# A nanobody meets a HipA-like domain, mutation by mutation

Our target is a HipA-like C-terminal domain-containing protein from Lachnospiraceae, and our binder is a nanobody. Both chains are numbered sequentially as shown.

Target: MLPKIEIGPEYLVMESGTSDGTQIKYFKDNNWYKIDRYGGEGQVEELASDILTLTNLPDKDYVKYSQIKINDEFGCMSENFLQPNESFITLYRLYSNIQGGDLATVTARMDYDEAIDYVLEFMDKNAKVDLREYLANTFAMDALILNEDRHFNNLGLIYDGERFRPAPIFDNGKSLFVGNKRYSQEKAMTENKKKAFAKAFSGSFDLNDSYLRKYRSFEFDYDRIESFLKEKISGEDTVYDRLYSLIGVIKL

Starting nanobody: EVQLVESGGGTVQPGGSLRLSCEVSGTSGRINIMGWDRQAPGKQRELVATIFQKVLPNYADSVKGRFAISRDKDKNTVYLEMNNLKPEDTAVYYCDVEVFASALGASIRSWGQGTQVTVSS

Co-folded model of the target and the binder:
Amino acid sequence: MLPKIEIGPEYLVMESGTSDGTQIKYFKDNNWYKIDRYGGEGQVEELASDILTLTNLPDKDYVKYSQIKINDEFGCMSENFLQPNESFITLYRLYSNIQGGDLATVTARMDYDEAIDYVLEFMDKNAKVDLREYLANTFAMDALILNEDRHFNNLGLIYDGERFRPAPIFDNGKSLFVGNKRYSQEKAMTENKKKAFAKAFSGSFDLNDSYLRKYRSFEFDYDRIESFLKEKISGEDTVYDRLYSLIGVIKL
Amino acid sequence: EVQLVESGGGTVQPGGSLRLSCEVSGTSGRINIMGWDRQAPGKQRELVATIFQKVLPNYADSVKGRFAISRDKDKNTVYLEMNNLKPEDTAVYYCDVEVFASALGASIRSWGQGTQVTVSS
Repeated sequence: MLPKIEIGPEYLVMESGTSDGTQIKYFKDNNWYKIDRYGGEGQVEELASDILTLTNLPDKDYVKYSQIKINDEFGCMSENFLQPNESFITLYRLYSNIQGGDLATVTARMDYDEAIDYVLEFMDKNAKVDLREYLANTFAMDALILNEDRHFNNLGLIYDGERFRPAPIFDNGKSLFVGNKRYSQEKAMTENKKKAFAKAFSGSFDLNDSYLRKYRSFEFDYDRIESFLKEKISGEDTVYDRLYSLIGVIKL
Repeated sequence: EVQLVESGGGTVQPGGSLRLSCEVSGTSGRINIMGWDRQAPGKQRELVATIFQKVLPNYADSVKGRFAISRDKDKNTVYLEMNNLKPEDTAVYYCDVEVFASALGASIRSWGQGTQVTVSS
């Protein structure tokens, strides 16, 4: 039985220039609440962060999500990861502020490895922050869960008044075929895997992951992950069932 | 709702100076980026200056070395010091802000009503 909360409209976070695909969000008592858009986003957020708890990645380097019902809608909750004196900015926004222009458009014209290096060099020069480990860890997670919505607005930095540092890994909800109209539970996972594409740099999760692989600071323990998932699978095509099947493919 | 109150515009001679200010209120989120745009008659709005928190000021090439953006330490107020003003600086100057509540929150962009700057002899 999922936890439930009733949240009034005064806690709604309003977005100017809202684009399609954004989730409804509330901020209350230092917690974020996101309502599912396609269904399953909250489950994926919880699952993705639960998988990271099975690794040696420090807790501070990812956001922990919990599935919850918000005003009778499915979603998830997470604690605000900013301290009172800290500010958050996405790579997309920081690039626009410093360079003027659209980071997604600029990098889309480059080969994927050039695009990755461009971003790394830009942030090193202009924010004095080394993103190699941050991107390596993020790409590793994205490749595991087939995250189709990793873009420059869910990659970010924290500013503490003196220095920039990478944000924790966050916003993993459009993974494991959530919102993917080409997915079919009637087809083998080997076939379905071919229908998921990375959004930034290359369309290949494996190419993105391999390029920075040596900078990754943790490893997945697939046996431990499978044991965890066995407690959760139901045979009803949940995100747990999808990941369990996907791990089987990866281990081949 | 975010509200912006601009002040400090006016008419000056070429070579003169003005200081614009913009006070921002009505936000529950931390203001991360503040800045100034301008629009001259018959021209497109253009970026003049931005600042992230109190660091990383950025300027349009046409104003570098003449304009300085800064932010008050304890207030949500942004300033634009405009020195060595030229007739081509004549425009309506708009304050803009971008508010982030956190990584999971939306950014909210808001602009003020503008303040007129006229540089003429």

Every structure and every binding effect in this talk comes from computation; none was measured in a laboratory.

## R30H + S107N

We begin with two mutations at once. Arg30, in CDR1, lies against Glu86 and Ser87 of the target. Ser107, in CDR3, only grazes the target's Glu15 and Ser16. The mutant puts histidine at 30 and asparagine at 107.

The predicted effect is neutral, so the starting design remains the best design so far. His30 now rests on Leu82 and Pro84 and its side chain hydrogen-bonds to the backbone of Glu86, while Asn107 still makes only slight contact. Perhaps the new contacts at 30 simply replace the old ones.

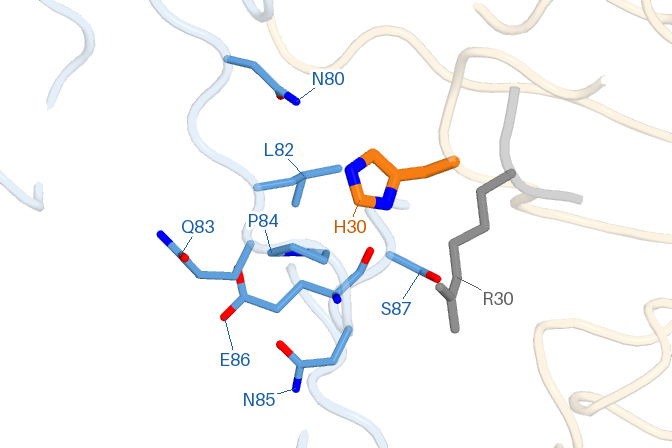
R30H in close-up, with the old side chain in gray, the new one in orange and target residues Asn80, Leu82, Gln83, Pro84, Asn85, Glu86 and Ser87 in blue. Dashes in these pictures mark polar contacts in a single prediction; only those that persist from model to model count as bonds in the text.

## I51H

Ile51 sits in CDR2 and has only a light touch on the target's Asn97, on a helix. The mutation swaps a greasy side chain for a polar, aromatic one.

Predicted affinity decreases, and the mutant is set aside. The model no longer places residue 51 against the target with any confidence, so there are no new contacts to interpret. One possible reading is that this position prefers a hydrophobic side chain, for the sake of the loop more than for any direct contact.

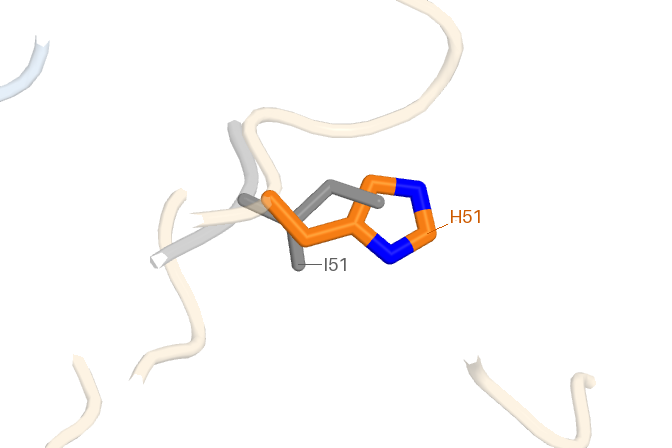
I51H in close-up, with no target residue close enough to be drawn.

## G29L + Q53D

Here is another pair. Gly29, in CDR1, has no side chain and no steady contact with the target. Gln53, in CDR2, hydrogen-bonds to Ser87 and lies against Ser87 and Tyr159. What happens if they become leucine and aspartate?

The predicted effect is positive, and this double mutant becomes the best design so far. Leu29 now reaches Val13, Phe27 and Trp32 of the target, while Asp53 keeps the contacts that Gln53 had. The new hydrophobic contact at 29 is a likely contributor, but the mutations were made together, so neither can claim the gain.

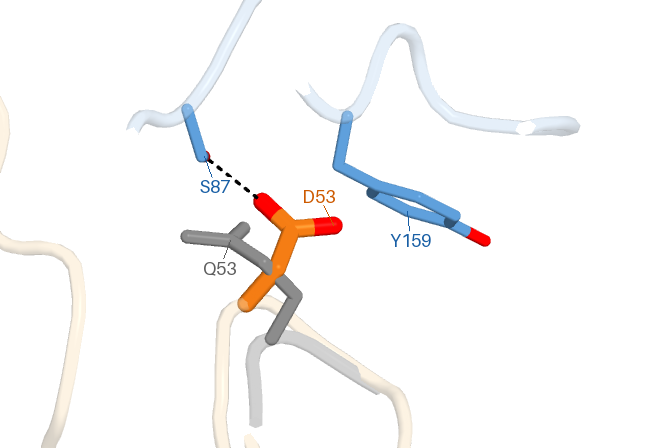
Q53D in close-up, with target residues Ser87 and Tyr159.

## L104S

Now to CDR3. Leu104 lies against Lys25, Trp32 and Lys34 on the target's strands, and its backbone hydrogen-bonds to Lys25. Serine is smaller and polar.

Predicted affinity increases, and L104S joins the best design so far. That may surprise you, because Ser104 keeps only its contact with Lys25. Elsewhere, Arg30 picks up a hydrogen bond to the backbone of Asn85, and the backbone of Ala103 gains one to Tyr65. A small polar side chain may simply suit a spot beside two lysines better than a greasy one.

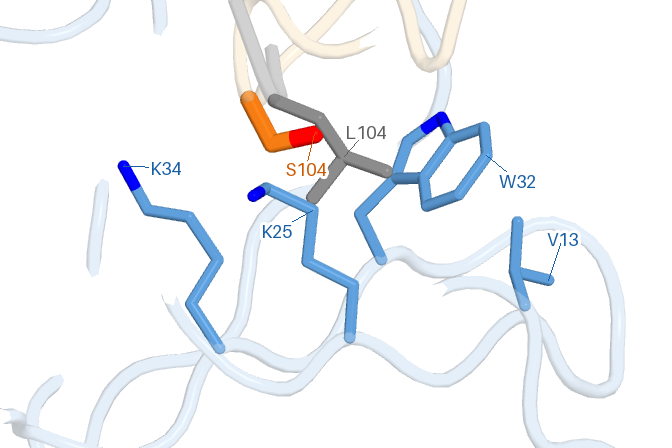
L104S in close-up, with target residues Val13, Lys25, Trp32 and Lys34.

## A103V + S104K

We stay in the same loop. Ala103 rests on Trp32 and its backbone hydrogen-bonds to Tyr65; Ser104 touches Lys25. The mutant has a bulkier valine at 103 and a long, positively charged lysine at 104.

The predicted effect is negative, and the best design so far stands. Val103 keeps Trp32 but loses the backbone bond to Tyr65. Lys104 hydrogen-bonds to Lys25 through its backbone, yet its side chain brings positive charge towards a lysine. Like charges may be part of the problem, though the pair doesn't tell us which mutation costs more.

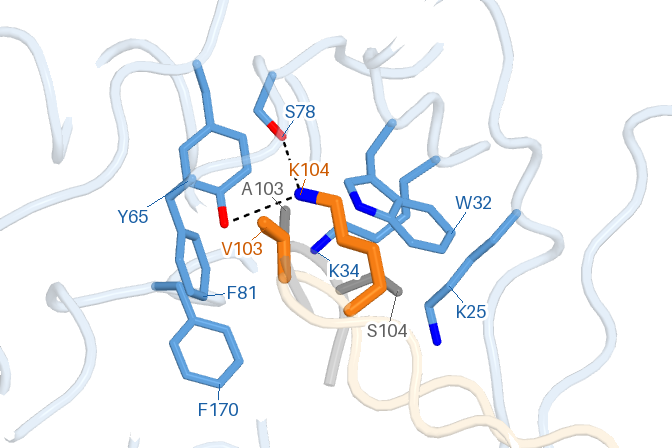
A103V and S104K in close-up, with target residues Lys25, Trp32, Lys34, Tyr65, Ser78, Phe81 and Phe170.

## N32D

Back to CDR1. The side chain of Asn32 hydrogen-bonds to the backbone of Phe88, on a target strand. Aspartate has nearly the same size and shape but carries a negative charge.

This time predicted affinity increases, and the mutation is carried forward in the best design so far. Asp32 keeps the hydrogen bond and also rests against Phe88. Since so little else changes, a stronger hydrogen bond from the charged group is a reasonable inference.

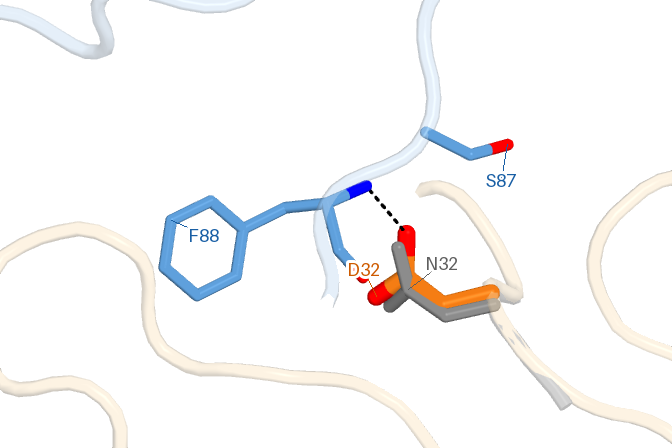
N32D in close-up, with target residues Ser87 and Phe88.

## A101L

Ala101, in CDR3, touches Lys25 and Trp32. Leucine offers more hydrophobic surface at the same place.

Predicted affinity is essentially unchanged, and the best design so far keeps its alanine. Leu101 holds on to Trp32 and reaches Val13, but Leu29 gives up its own contact with Val13. Perhaps the two leucines compete for the same patch, so that one gains what the other loses.

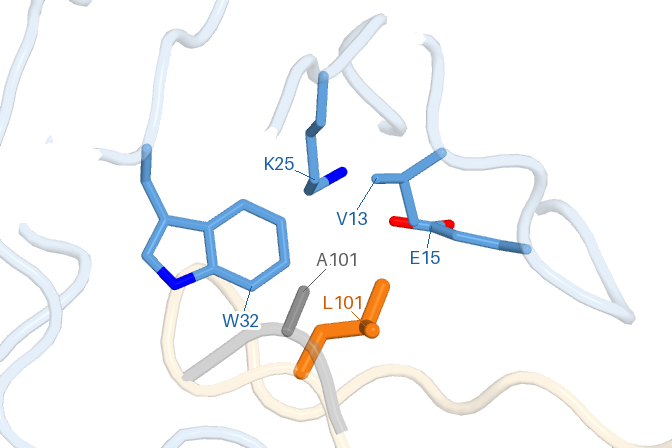
A101L in close-up, with target residues Val13, Glu15, Lys25 and Trp32.

## A101L + S102A

The same leucine returns, now with a neighbor. Ser102 hydrogen-bonds to Trp32 and lies against Phe81; alanine can keep the second contact but not the first.

The predicted effect is negative, and the best design so far is retained. Leu101 touches Val13, Glu15 and Trp32, and Ala102 stays on Phe81 without the hydrogen bond to Trp32. Arg30 and Ala103 also lose hydrogen bonds. Losing several polar contacts together may outweigh the added greasy surface, but this mutant alone can't separate the two mutations.

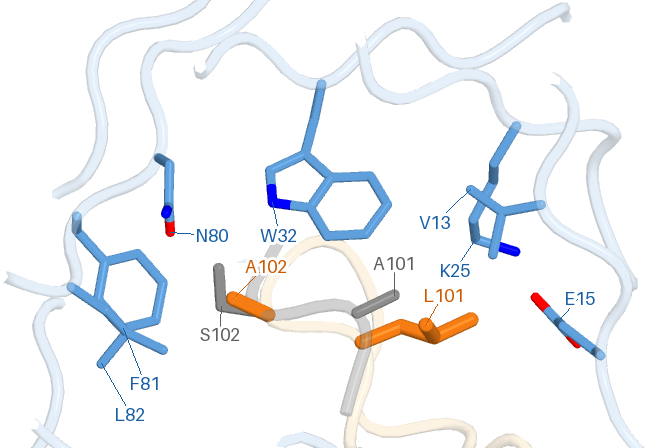
A101L and S102A in close-up, with target residues Val13, Glu15, Lys25, Trp32, Asn80, Phe81 and Leu82.

## G105Q

Gly105, further along CDR3, sits near Phe88, Thr90, Asn153 and Phe170 with only faint contact. Glutamine would bring a long polar side chain to that spot.

Predicted affinity decreases, so glycine stays in the best design so far. Gln105 does find new partners, His151 and Asn153. Meanwhile Ile108 loses Met14, and Arg30 and Ala103 each lose a hydrogen bond. The likely reason is size: a bulky side chain where there was none may push the loop out of place.

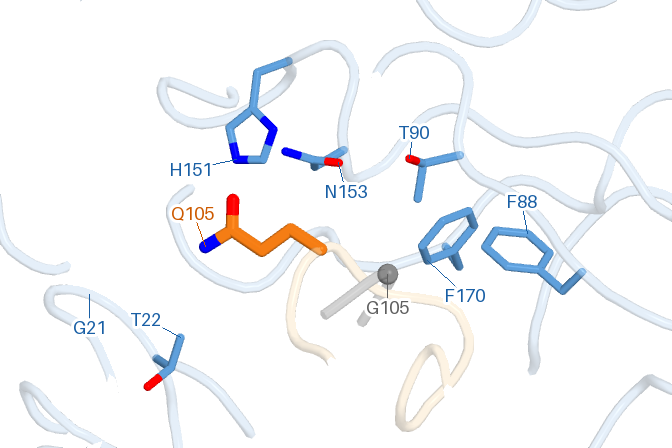
G105Q in close-up, with target residues Gly21, Thr22, Phe88, Thr90, His151, Asn153 and Phe170.

## V55S

Val55, in CDR2, lies against Tyr159, on a target strand. Serine is a little smaller and polar.

The predicted effect is strongly negative, and the best design so far doesn't change. Ser55 hardly meets Tyr159, and Asp53 lets go of Ser87. Loss of hydrophobic contact with an aromatic ring is the natural explanation, although so large a drop is more than this one contact readily accounts for.

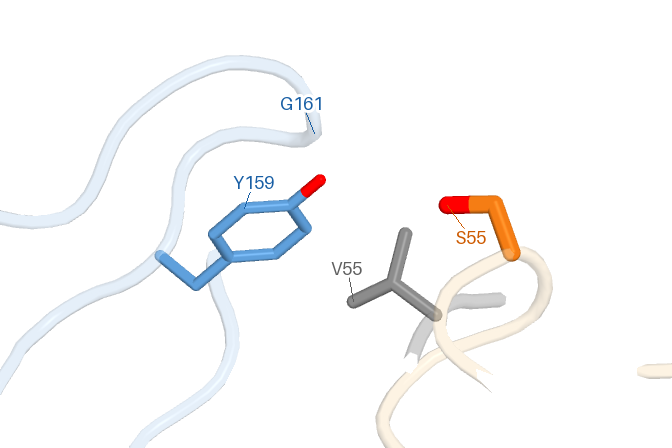
V55S in close-up, with target residues Tyr159 and Gly161.

## A106D

Ala106, in CDR3, comes near Met14 and Lys25 without much contact. Aspartate places a negative charge close to that lysine.

The predicted effect is neutral, and the best design so far keeps Ala106. The expected salt bridge between Asp106 and Lys25 does form in the model, while Arg30 loses its hydrogen bond to the backbone of Asn85. A salt bridge can also be worth little when both charges must give up water to make it, which may be the case here.

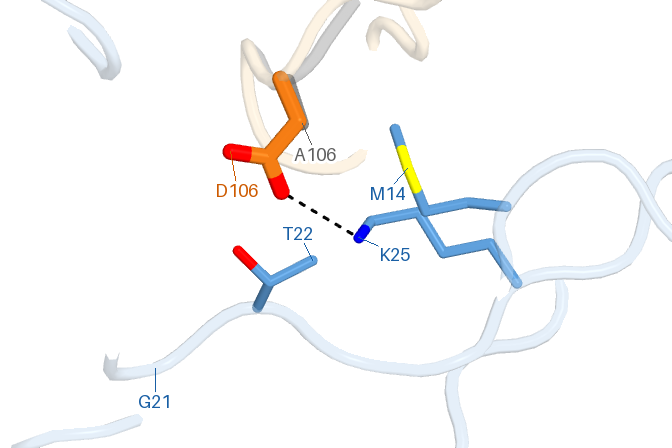
A106D in close-up, with target residues Met14, Gly21, Thr22 and Lys25.

## R30P + A101L

Arg30 is by now a busy residue: its side chain hydrogen-bonds to Ser87 and to the backbone of Pro84, Asn85 and Glu86. Ala101 touches Lys25 and Trp32. The mutant has proline at 30 and leucine at 101.

Predicted affinity holds about level, and the best design so far remains in place. Pro30 just brushes Glu86, so all those hydrogen bonds are gone, while Leu101 gains Val13 and Glu15. The arginine's contacts, exposed to water as they may be, perhaps add less than their number suggests; with two mutations, a hidden trade-off is also possible.

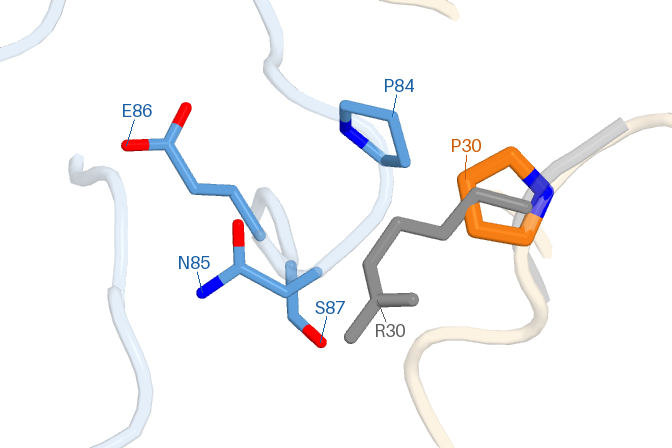
R30P in close-up, with target residues Pro84, Asn85, Glu86 and Ser87.

## S102A

Now Ser102 is changed alone. As before, it hydrogen-bonds to Trp32 and lies against Phe81.

Predicted affinity barely moves, and serine stays in the best design so far. Ala102 keeps Phe81 and adds Phe88, which may make up for the lost hydrogen bond. Remember that A101L alone is neutral too, yet the two together are predicted to be worse. The contacts don't clearly explain that.

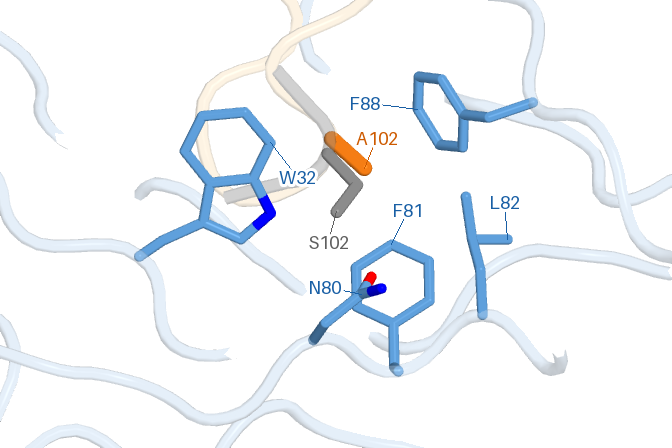
S102A in close-up, with target residues Trp32, Asn80, Phe81, Leu82 and Phe88.

## I33K

Ile33, in CDR1, lies against Arg93, on a target helix. Lysine is longer and positively charged.

The predicted effect is negative, and by a wide margin; the best design so far keeps isoleucine. Lys33 has only marginal contact with Ile89 and Asn97. A positive charge has replaced a greasy side chain right beside an arginine, and repulsion is the likely cost.

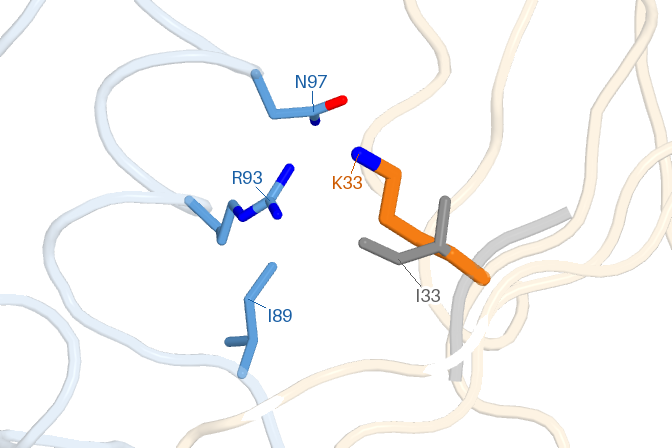
I33K in close-up, with target residues Ile89, Arg93 and Asn97.

## F52V

Phe52, in CDR2, touches Ser87, Phe88, Ile89, Tyr159 and Phe164. Valine is also hydrophobic, but smaller and not aromatic.

Predicted affinity falls sharply, and the mutation is rejected. Val52 holds only Ile89. Valine is probably too small to fill the space that the phenylalanine ring occupies among these residues.

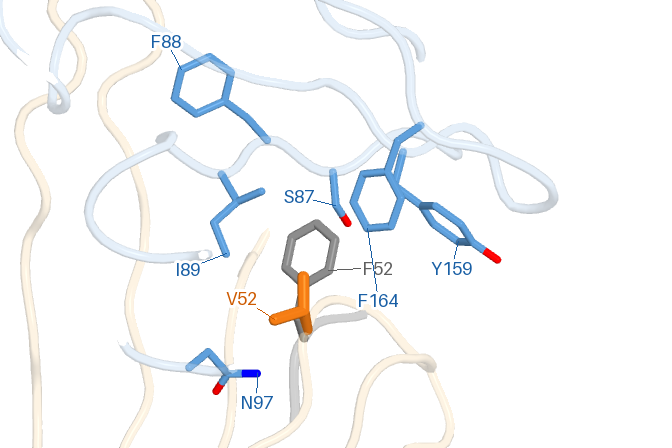
F52V in close-up, with target residues Ser87, Phe88, Ile89, Asn97, Tyr159 and Phe164.

## The design we end with

That was the last mutant. The overall best is the starting nanobody with G29L + Q53D + L104S + N32D, and its predicted affinity is far higher than the starting design's.

Final nanobody: EVQLVESGGGTVQPGGSLRLSCEVSGTSLRIDIMGWDRQAPGKQRELVATIFDKVLPNYADSVKGRFAISRDKDKNTVYLEMNNLKPEDTAVYYCDVEVFASASGASIRSWGQGTQVTVSS

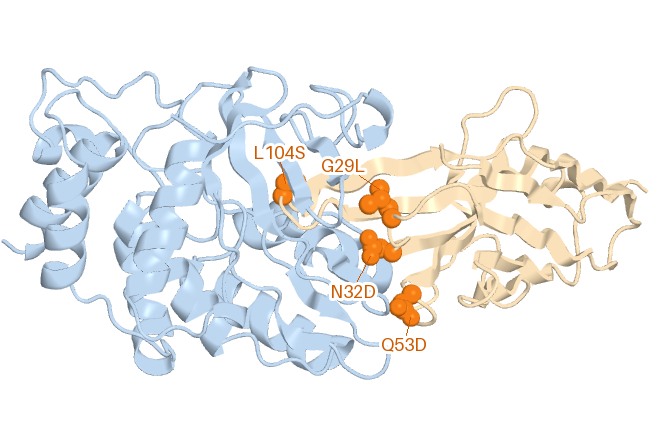
The whole final complex, with the target in pale blue, the binder in pale orange and the side chains that differ from the start as orange spheres.

## What this target wants from a binder

The predictions favor a hydrophobic core from CDR1 and CDR2. Position 52 needs a large aromatic side chain against Ile89, Tyr159 and Phe164; even valine is too little. Position 55 needs a greasy side chain on Tyr159, and position 33 a greasy, uncharged one beside Arg93. Position 51 seems to prefer isoleucine to histidine, though the model doesn't show why.

Around that core, polar groups pay off in particular places. Aspartate at 32 suits the backbone of Phe88. Leucine at 29 and aspartate at 53 are favored as a pair, with the credit unassigned. At 104, beside Lys25, serine is favored over leucine; lysine looks unpromising, but it was tried only together with A103V. Glycine at 105 is best left small.

Positions 30, 101, 102 and 106 are more forgiving, but A101L and S102A are best not combined. Glu98, which forms a salt bridge with Arg93, was never varied, so its importance is untested.

The things to avoid, then, are positive charge near Arg93, bulk at 105, and shrinking or polar changes in the greasy core. And don't count contacts alone: the salt bridge at 106 brought no predicted gain, while L104S gave up contacts of its own and was still predicted to be better.